# Shaping a nanobody for a DRTGG domain

The target is a DRTGG domain-containing protein from a Spirochaetaceae bacterium.

Target sequence: MTVEEIVKIVNGSIVTSTDISHNHAVSYGFASDLMSDVLTVTADQVLLITGLSNAQTVRTAMMSDIHVVLFGRNKKVTAEMRSLAEQNEIVLLSTAYSVFRAAGELYRAGLKPIF

Starting nanobody, numbered sequentially along the chain: QVQLVESGGGLVQAGDSLRLSCAASGRTSEDFAEGWFRQALGKEREFVAVIIPDLDFTYYTDSVKGRFTISRDNAKNTVYLQMNSLKPEDTAVYYCARGVIRRRFPFFEASKYDYWGQGTQVTVSS

This is the structural model for those sequences.
Amino acid sequence: MTVEEIVKIVNGSIVTSTDISHNHAVSYGFASDLMSDVLTVTADQVLLITGLSNAQTVRTAMMSDIHVVLFGRNKKVTAEMRSLAEQNEIVLLSTAYSVFRAAGELYRAGLKPIF
Amino acid sequence: QVQLVESGGGLVQAGDSLRLSCAASGRTSEDFAEGWFRQALGKEREFVAVIIPDLDFTYYTDSVKGRFTISRDNAKNTVYLQMNSLKPEDTAVYYCARGVIRRRFPFFEASKYDYWGQGTQVTVSS
Repeated sequence: MTVEEIVKIVNGSIVTSTDISHNHAVSYGFASDLMSDVLTVTADQVLLITGLSNAQTVRTAMMSDIHVVLFGRNKKVTAEMRSLAEQNEIVLLSTAYSVFRAAGELYRAGLKPIF
Repeated sequence: QVQLVESGGGLVQAGDSLRLSCAASGRTSEDFAEGWFRQALGKEREFVAVIIPDLDFTYYTDSVKGRFTISRDNAKNTVYLQMNSLKPEDTAVYYCARGVIRRRFPFFEASKYDYWGQGTQVTVSS
């Protein structure tokens, strides 16, 4: 599943530079606001779906080698978050959907669970 | 530029407790994962526990969960490993380590850590 497909499915937007968006496809989804659980994820091609929009979420994604993060409920994405994500090849996405709705629509569209 | 010194090892009996300390010296602005690893005679170094203060995160290998507790004293720049209900299988040289937080940092892999202490021997007799 490509970044463009994700954005269409959740009626979202890309909030980082589009230059990196074309290189990161995902096969798995992981929805969590608990960053300690995210740090234990070792699978590749994971989309993180979360309502926790802060710099620590971007650092957690970096440590777990997650390249695509979707923020629910139009949470603010700061310039600090965008800069950190772009420096580490991480695409940040935003949607008005809740985490549950975004995860449900993506699951229906074929995104696989990790656990 | 960062030096780590373990202390608190020794010889104890099964069921006893020990507290290991890892004092850090040297100055840095970097954020670290701070871990404990152990190496039994004739075995490879294995992950025991980690603390990542910036993420309010701790994690333990399965064999020590519920018995060991990692903690940090920021004022002393020291990490502790409280080891309760010790077993003969816990016998090893215990090393503290620091890894600079970066992309692709699996906290359980010793090869990803940048700074290491000299080790302290823990021996648990039956």

All structures and outcomes here are computed predictions, with no laboratory measurement behind them.

## R102M

For predicted binding to the target, R102M is harmful. The binder's R102, in CDR3, only grazes target M62 and M63, yet with methionine there the complex cannot be modelled reliably. Such light contacts do not explain the loss, and the starting design stays.

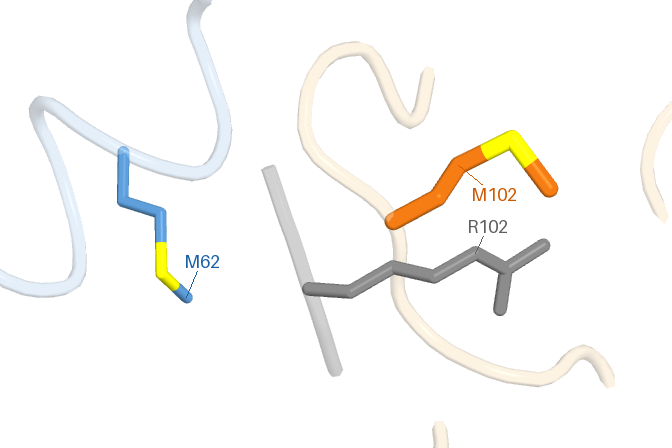
R102M beside target M62, with the old side chain in gray, the new one in orange and the target in blue. Here and below, any dashes link polar atoms that lie close in one sampled model; the discussion ignores those that don't recur across predictions.

## L55F, I101Y and R103Q

With L55F, I101Y and R103Q in place, the binder is predicted to underperform the starting design. Originally, L55 in CDR2 rests against target L39 and Q56, while in CDR3, I101 meets target M63 and R103 lies along target M62 and N88. The variant has no dependable binding geometry. Two bulkier rings and a lost charge offer several possible causes, none of them isolated.

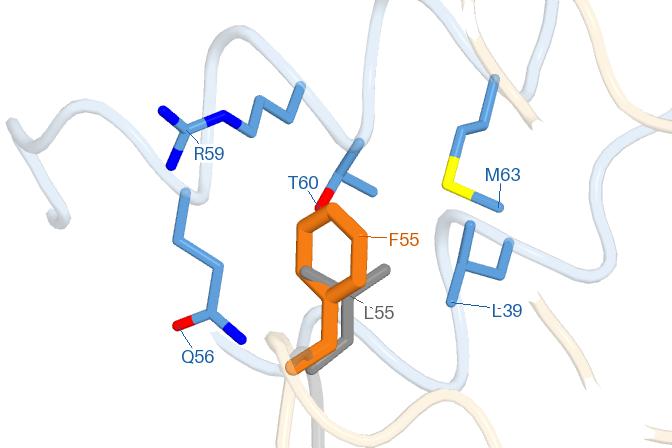
L55F with target L39, Q56, R59, T60 and M63.

## I52L

Binding to the target is examined for the I52L variant, and the predicted result is a loss relative to the starting design. I52 in CDR2 just brushes target M63, and with leucine the binder's placement becomes uncertain. The two side chains are isomers, so the position may be sensitive to where the chain branches.

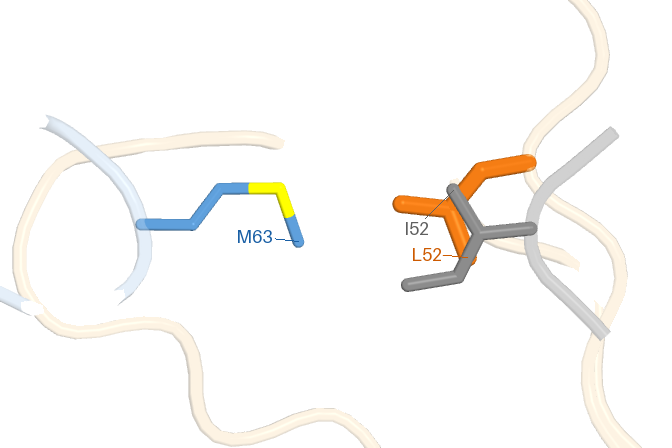
I52L next to target M63.

## F57W

The replacement F57W is computed to weaken binding. F57 in CDR2 sits against the target helix bearing S36 and L39. Tryptophan yields no trustworthy arrangement, perhaps because its larger ring is hard to accommodate there. The variant is set aside.

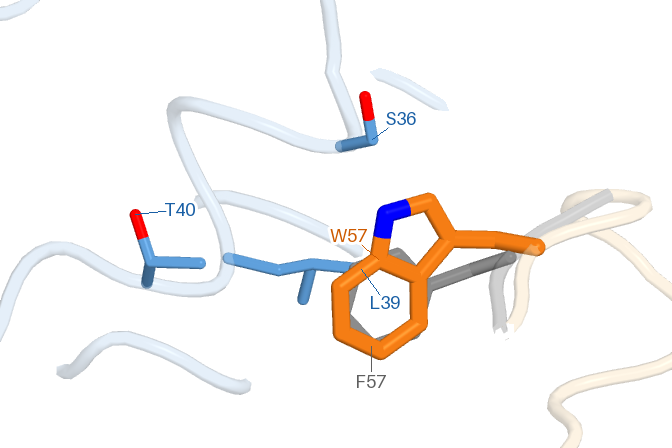
F57W, laid onto the earlier design's pose, with target S36, L39 and T40.

## Y59N, R102L and R103Y

Carrying Y59N, R102L and R103Y, the binder is expected to fall short of the starting design. The replacements remove the CDR2 tyrosine that touches target T40 and two CDR3 arginines near target M62. No credible complex emerges, and the loss cannot be assigned to one change.

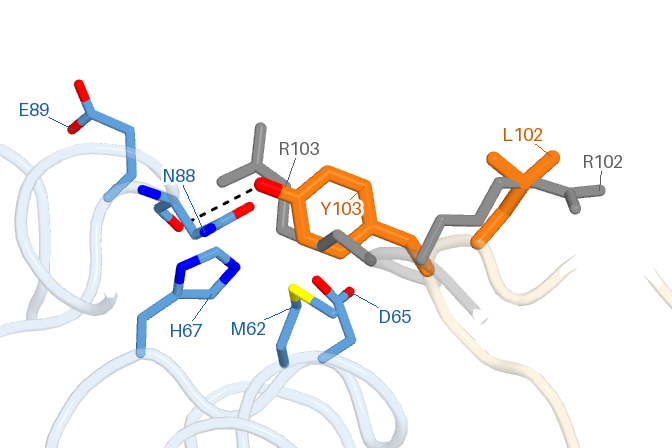
R103Y and R102L with target M62, D65, H67, N88 and E89.

## F108W

For the F108W variant, the predicted result is a gain over the starting design. Both the old and the new CDR3 ring lie against T42, in a target loop, but tryptophan offers a broader surface. CDR2 also engages more closely: I52 now rests on target M63, and the backbone of L55 hydrogen-bonds to target Q56. The larger ring may help seat the whole binder. This becomes the best design so far.

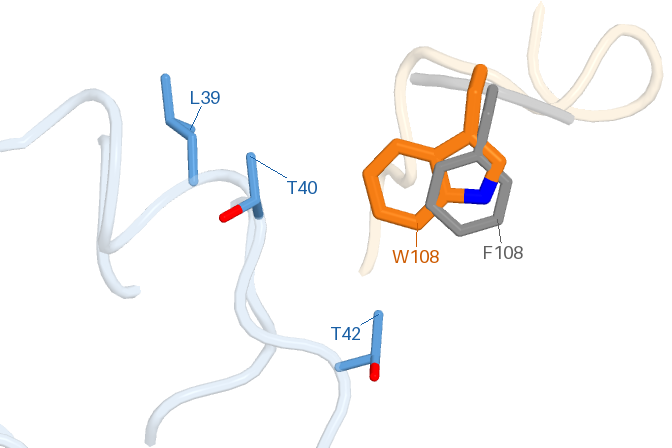
F108W with target L39, T40 and T42.

## D31S, D54Y and Y59G

For predicted binding, D31S, D54Y and Y59G together are beneficial. D54 in CDR2 has no lasting contact, whereas Y54 spreads across target R59, M62 and M63. An aromatic ring suits both methionine side chains and the flat face of an arginine. The other two replacements give up contacts: a faint one from CDR1 position 31 to target R59, and that of Y59 to target T40.

Nearby, binder L55 trades its side-chain contact with target Q56 for R59 and M63. Binder R103 gains a hydrogen bond to the backbone of target N88, while R104 loses its backbone bond to target M62. Y54 is a plausible source of the gain, though it is not tested alone. All three replacements are carried forward.

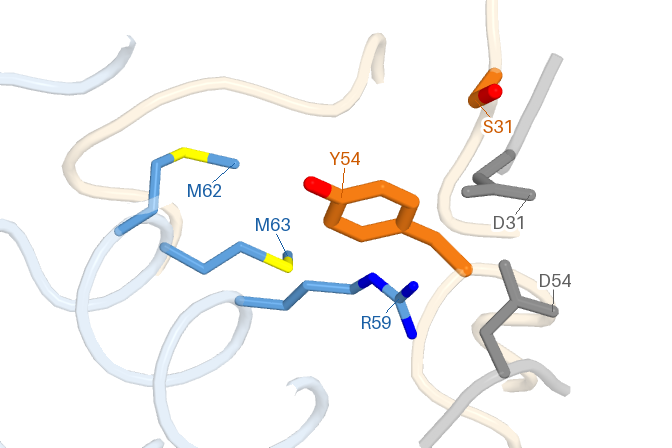
D54Y and D31S with target R59, M62 and M63.

## F57M

With F57M in place, the binder is predicted to bind far less well than the best design so far. The ring against target S36 and L39 gives way to a flexible chain, and the binder no longer settles into a clear position. With glycine at neighbouring binder position 59, methionine may leave too little bulk against this helix.

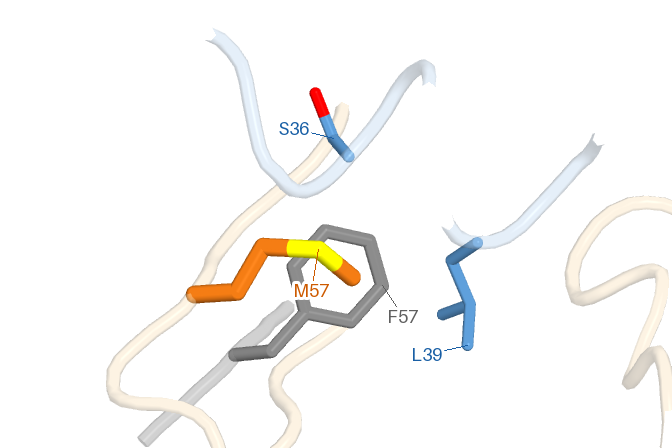
F57M with target S36 and L39.

## L55I, R102Y and R104Y

For the variant combining L55I, R102Y and R104Y, the computed result is a large loss. Beforehand, binder L55 touches target L39, R59 and M63, and R102 skims M62 and M63. Binder R104 forms salt bridges with target D44 and D65, and hydrogen-bonds to the target backbone at T42 and M63. The variant cannot be placed with confidence. Tyrosine cannot supply those salt bridges, which makes R104Y a likely contributor, though not a proven one.

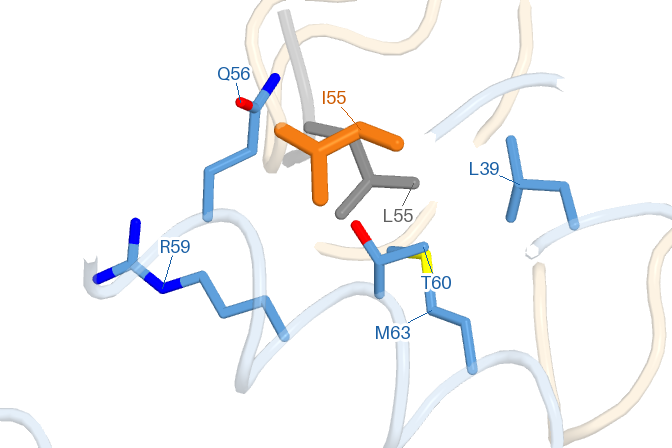
L55I with target L39, Q56, R59, T60 and M63.

## L55I, F57M and G59L

The combination of L55I, F57M and G59L is predicted to be strongly beneficial. I55 keeps the leucine's contacts with target L39, R59 and M63, and its backbone bond to Q56. M57 reaches target M35 and S36, where phenylalanine met S36 and L39. L59 adds a contact with target S36 that glycine lacked. In CDR3, R103 now also leans on target D65 and H67.

F57M alone was very unfavorable, so its effect depends on its neighbours. The leucine may restore bulk beside it, letting the aliphatic side chains cover the helix together. All three are kept.

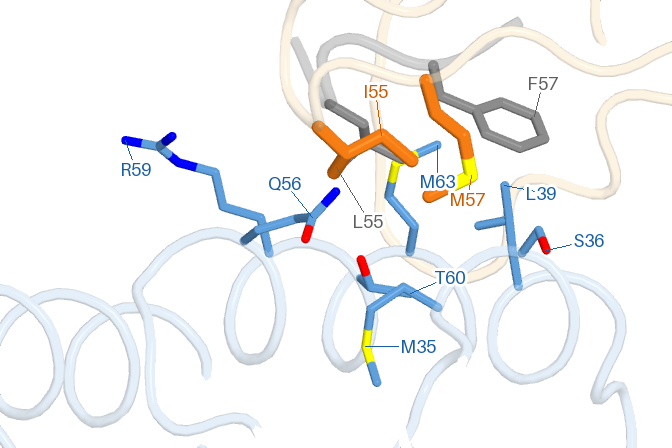
L55I and F57M with target M35, S36, L39, Q56, R59, T60 and M63.

## P106K

With P106K in place, the binder is expected to outbind the best design so far. The CDR3 proline makes no persistent contact, while lysine lies against target T42. Its long chain supplies contact surface, and removing proline may free the loop to adjust. Binder R103 loses touch with target H67, and R104 loses its bond to the backbone of target T42, but the balance is favorable and K106 is kept.

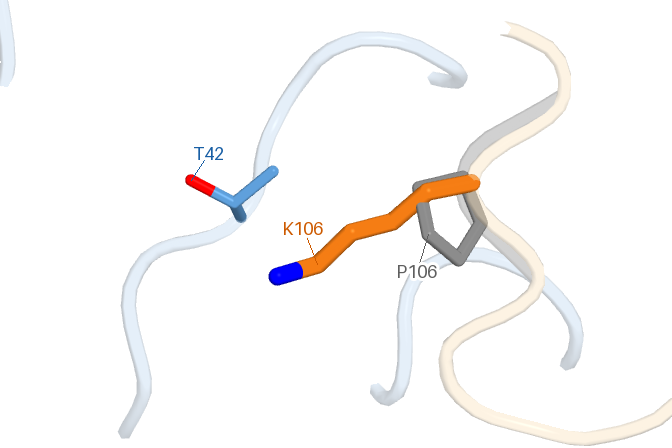
P106K beside target T42.

## M57F, I101W and R104L

For the variant with M57F, I101W and R104L, the predicted result is a steep drop from the best design so far. The replacements alter the methionine on target M35 and S36, enlarge the side chain on target M63, and remove the charge paired with target D44 and D65. No reliable complex remains. Lost salt bridges and crowding near target M63 are both plausible causes.

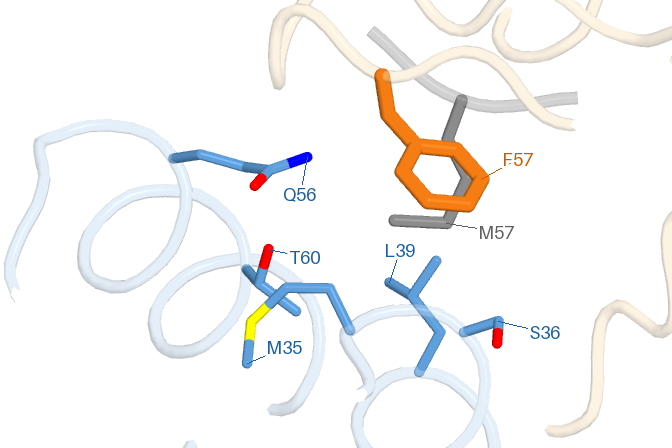
M57F with target M35, S36, L39, Q56 and T60.

## Y54D, R103F and R104F

For predicted binding, Y54D, R103F and R104F together are very harmful. Y54D removes the ring covering target R59, M62 and M63. By now binder R103 forms a salt bridge with target D65, as R104 does with both D44 and D65, and phenylalanines can make none of these. The binding mode becomes uncertain, probably because both nonpolar and charged contacts are sacrificed.

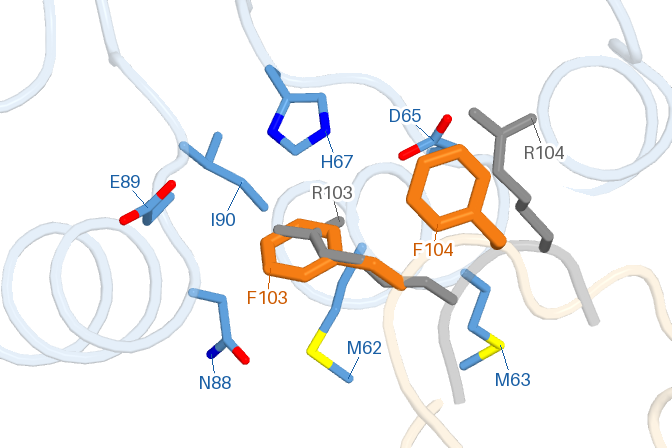
R103F and R104F with target M62, M63, D65, H67, N88, E89 and I90.

## S31Y, I101F and W108Y

With S31Y, I101F and W108Y, the binder is predicted to fall far below the best design so far. Y31 gains a contact with target M62, and F101 still meets target M63. Y108 touches target T40 but misses T42, whereas tryptophan spanned both. Binder R103 loses its contact with target M62 and its bond to N88. Binder R104 regains its bond to target T42 but no longer lies snugly against D65. The new rings may displace established contacts, though their separate effects are unknown.

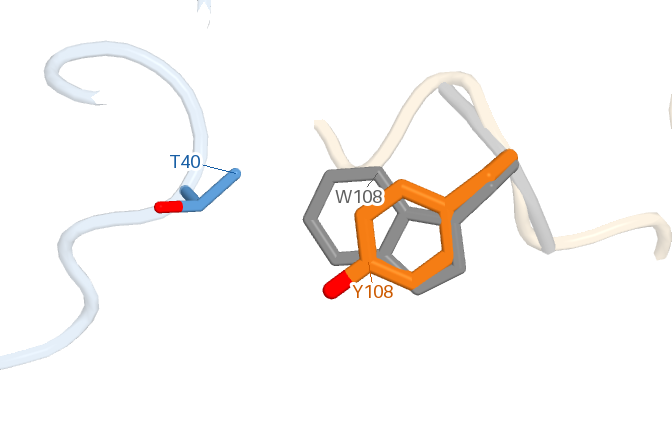
W108Y beside target T40, with the old binder laid onto the new pose.

## Y54K

For the Y54K variant, the computed result is a large loss. Tyrosine covers target R59, M62 and M63, but lysine retains only R59 and brings a like charge close to it. Binder I52 and I55 lose target M63, and K106 loses target T42, although I55 gains a contact with Q56. Repulsion and lost nonpolar cover probably both contribute. Y54 stays.

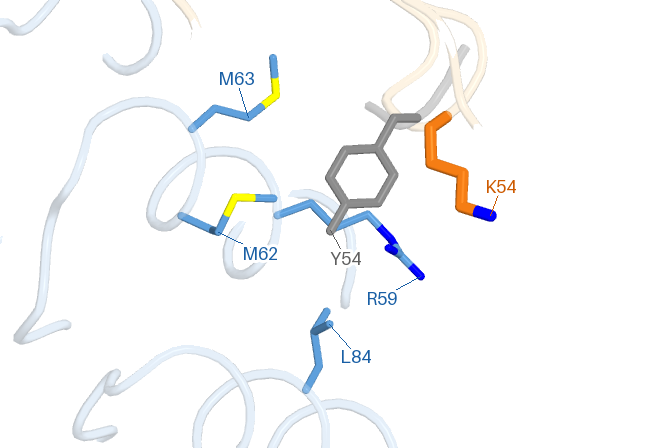
Y54K with target R59, M62, M63 and L84.

## What the predictions favor

The best design overall is the one reached with P106K. It differs from the start by D31S, D54Y, L55I, F57M, Y59L, P106K and F108W, has a confidently modelled interface, and is predicted to bind far better.

Final sequence: QVQLVESGGGLVQAGDSLRLSCAASGRTSESFAEGWFRQALGKEREFVAVIIPYIDMTLYTDSVKGRFTISRDNAKNTVYLQMNSLKPEDTAVYYCARGVIRRRFKFWEASKYDYWGQGTQVTVSS

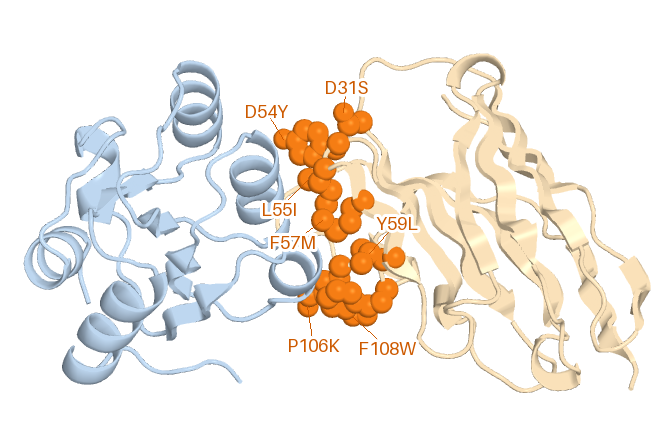
The final complex, with the target in pale blue, the binder in pale orange and side chains that differ from the start as orange spheres.

The predictions favor close nonpolar cover of the target's helical surface. Target M63 is central, surrounded by binder I52, Y54, I55, I101 and F105, with backbone hydrogen bonds from R104 and F105. Position 54 is best served by an aromatic ring across target R59, M62 and M63. Aliphatic I55, M57 and L59 work as a set against target M35, S36 and L39. Binder F107 covers target L39 and T40, the broad ring of W108 spans T40 and T42, and K106 adds a further contact with T42.

At the target's acidic loop residues, D44 and D65, the predictions favor keeping the arginines at binder positions 103 and 104. Every variant replacing either fares worse, though always alongside other changes. The same caution applies to larger rings at position 101.

The predictions argue against lysine at position 54 beside target R59, tryptophan at 57, and methionine at 57 without its accompanying replacements. They also favor leaving binder I52 and R102 alone, since even lightly contacting residues can matter.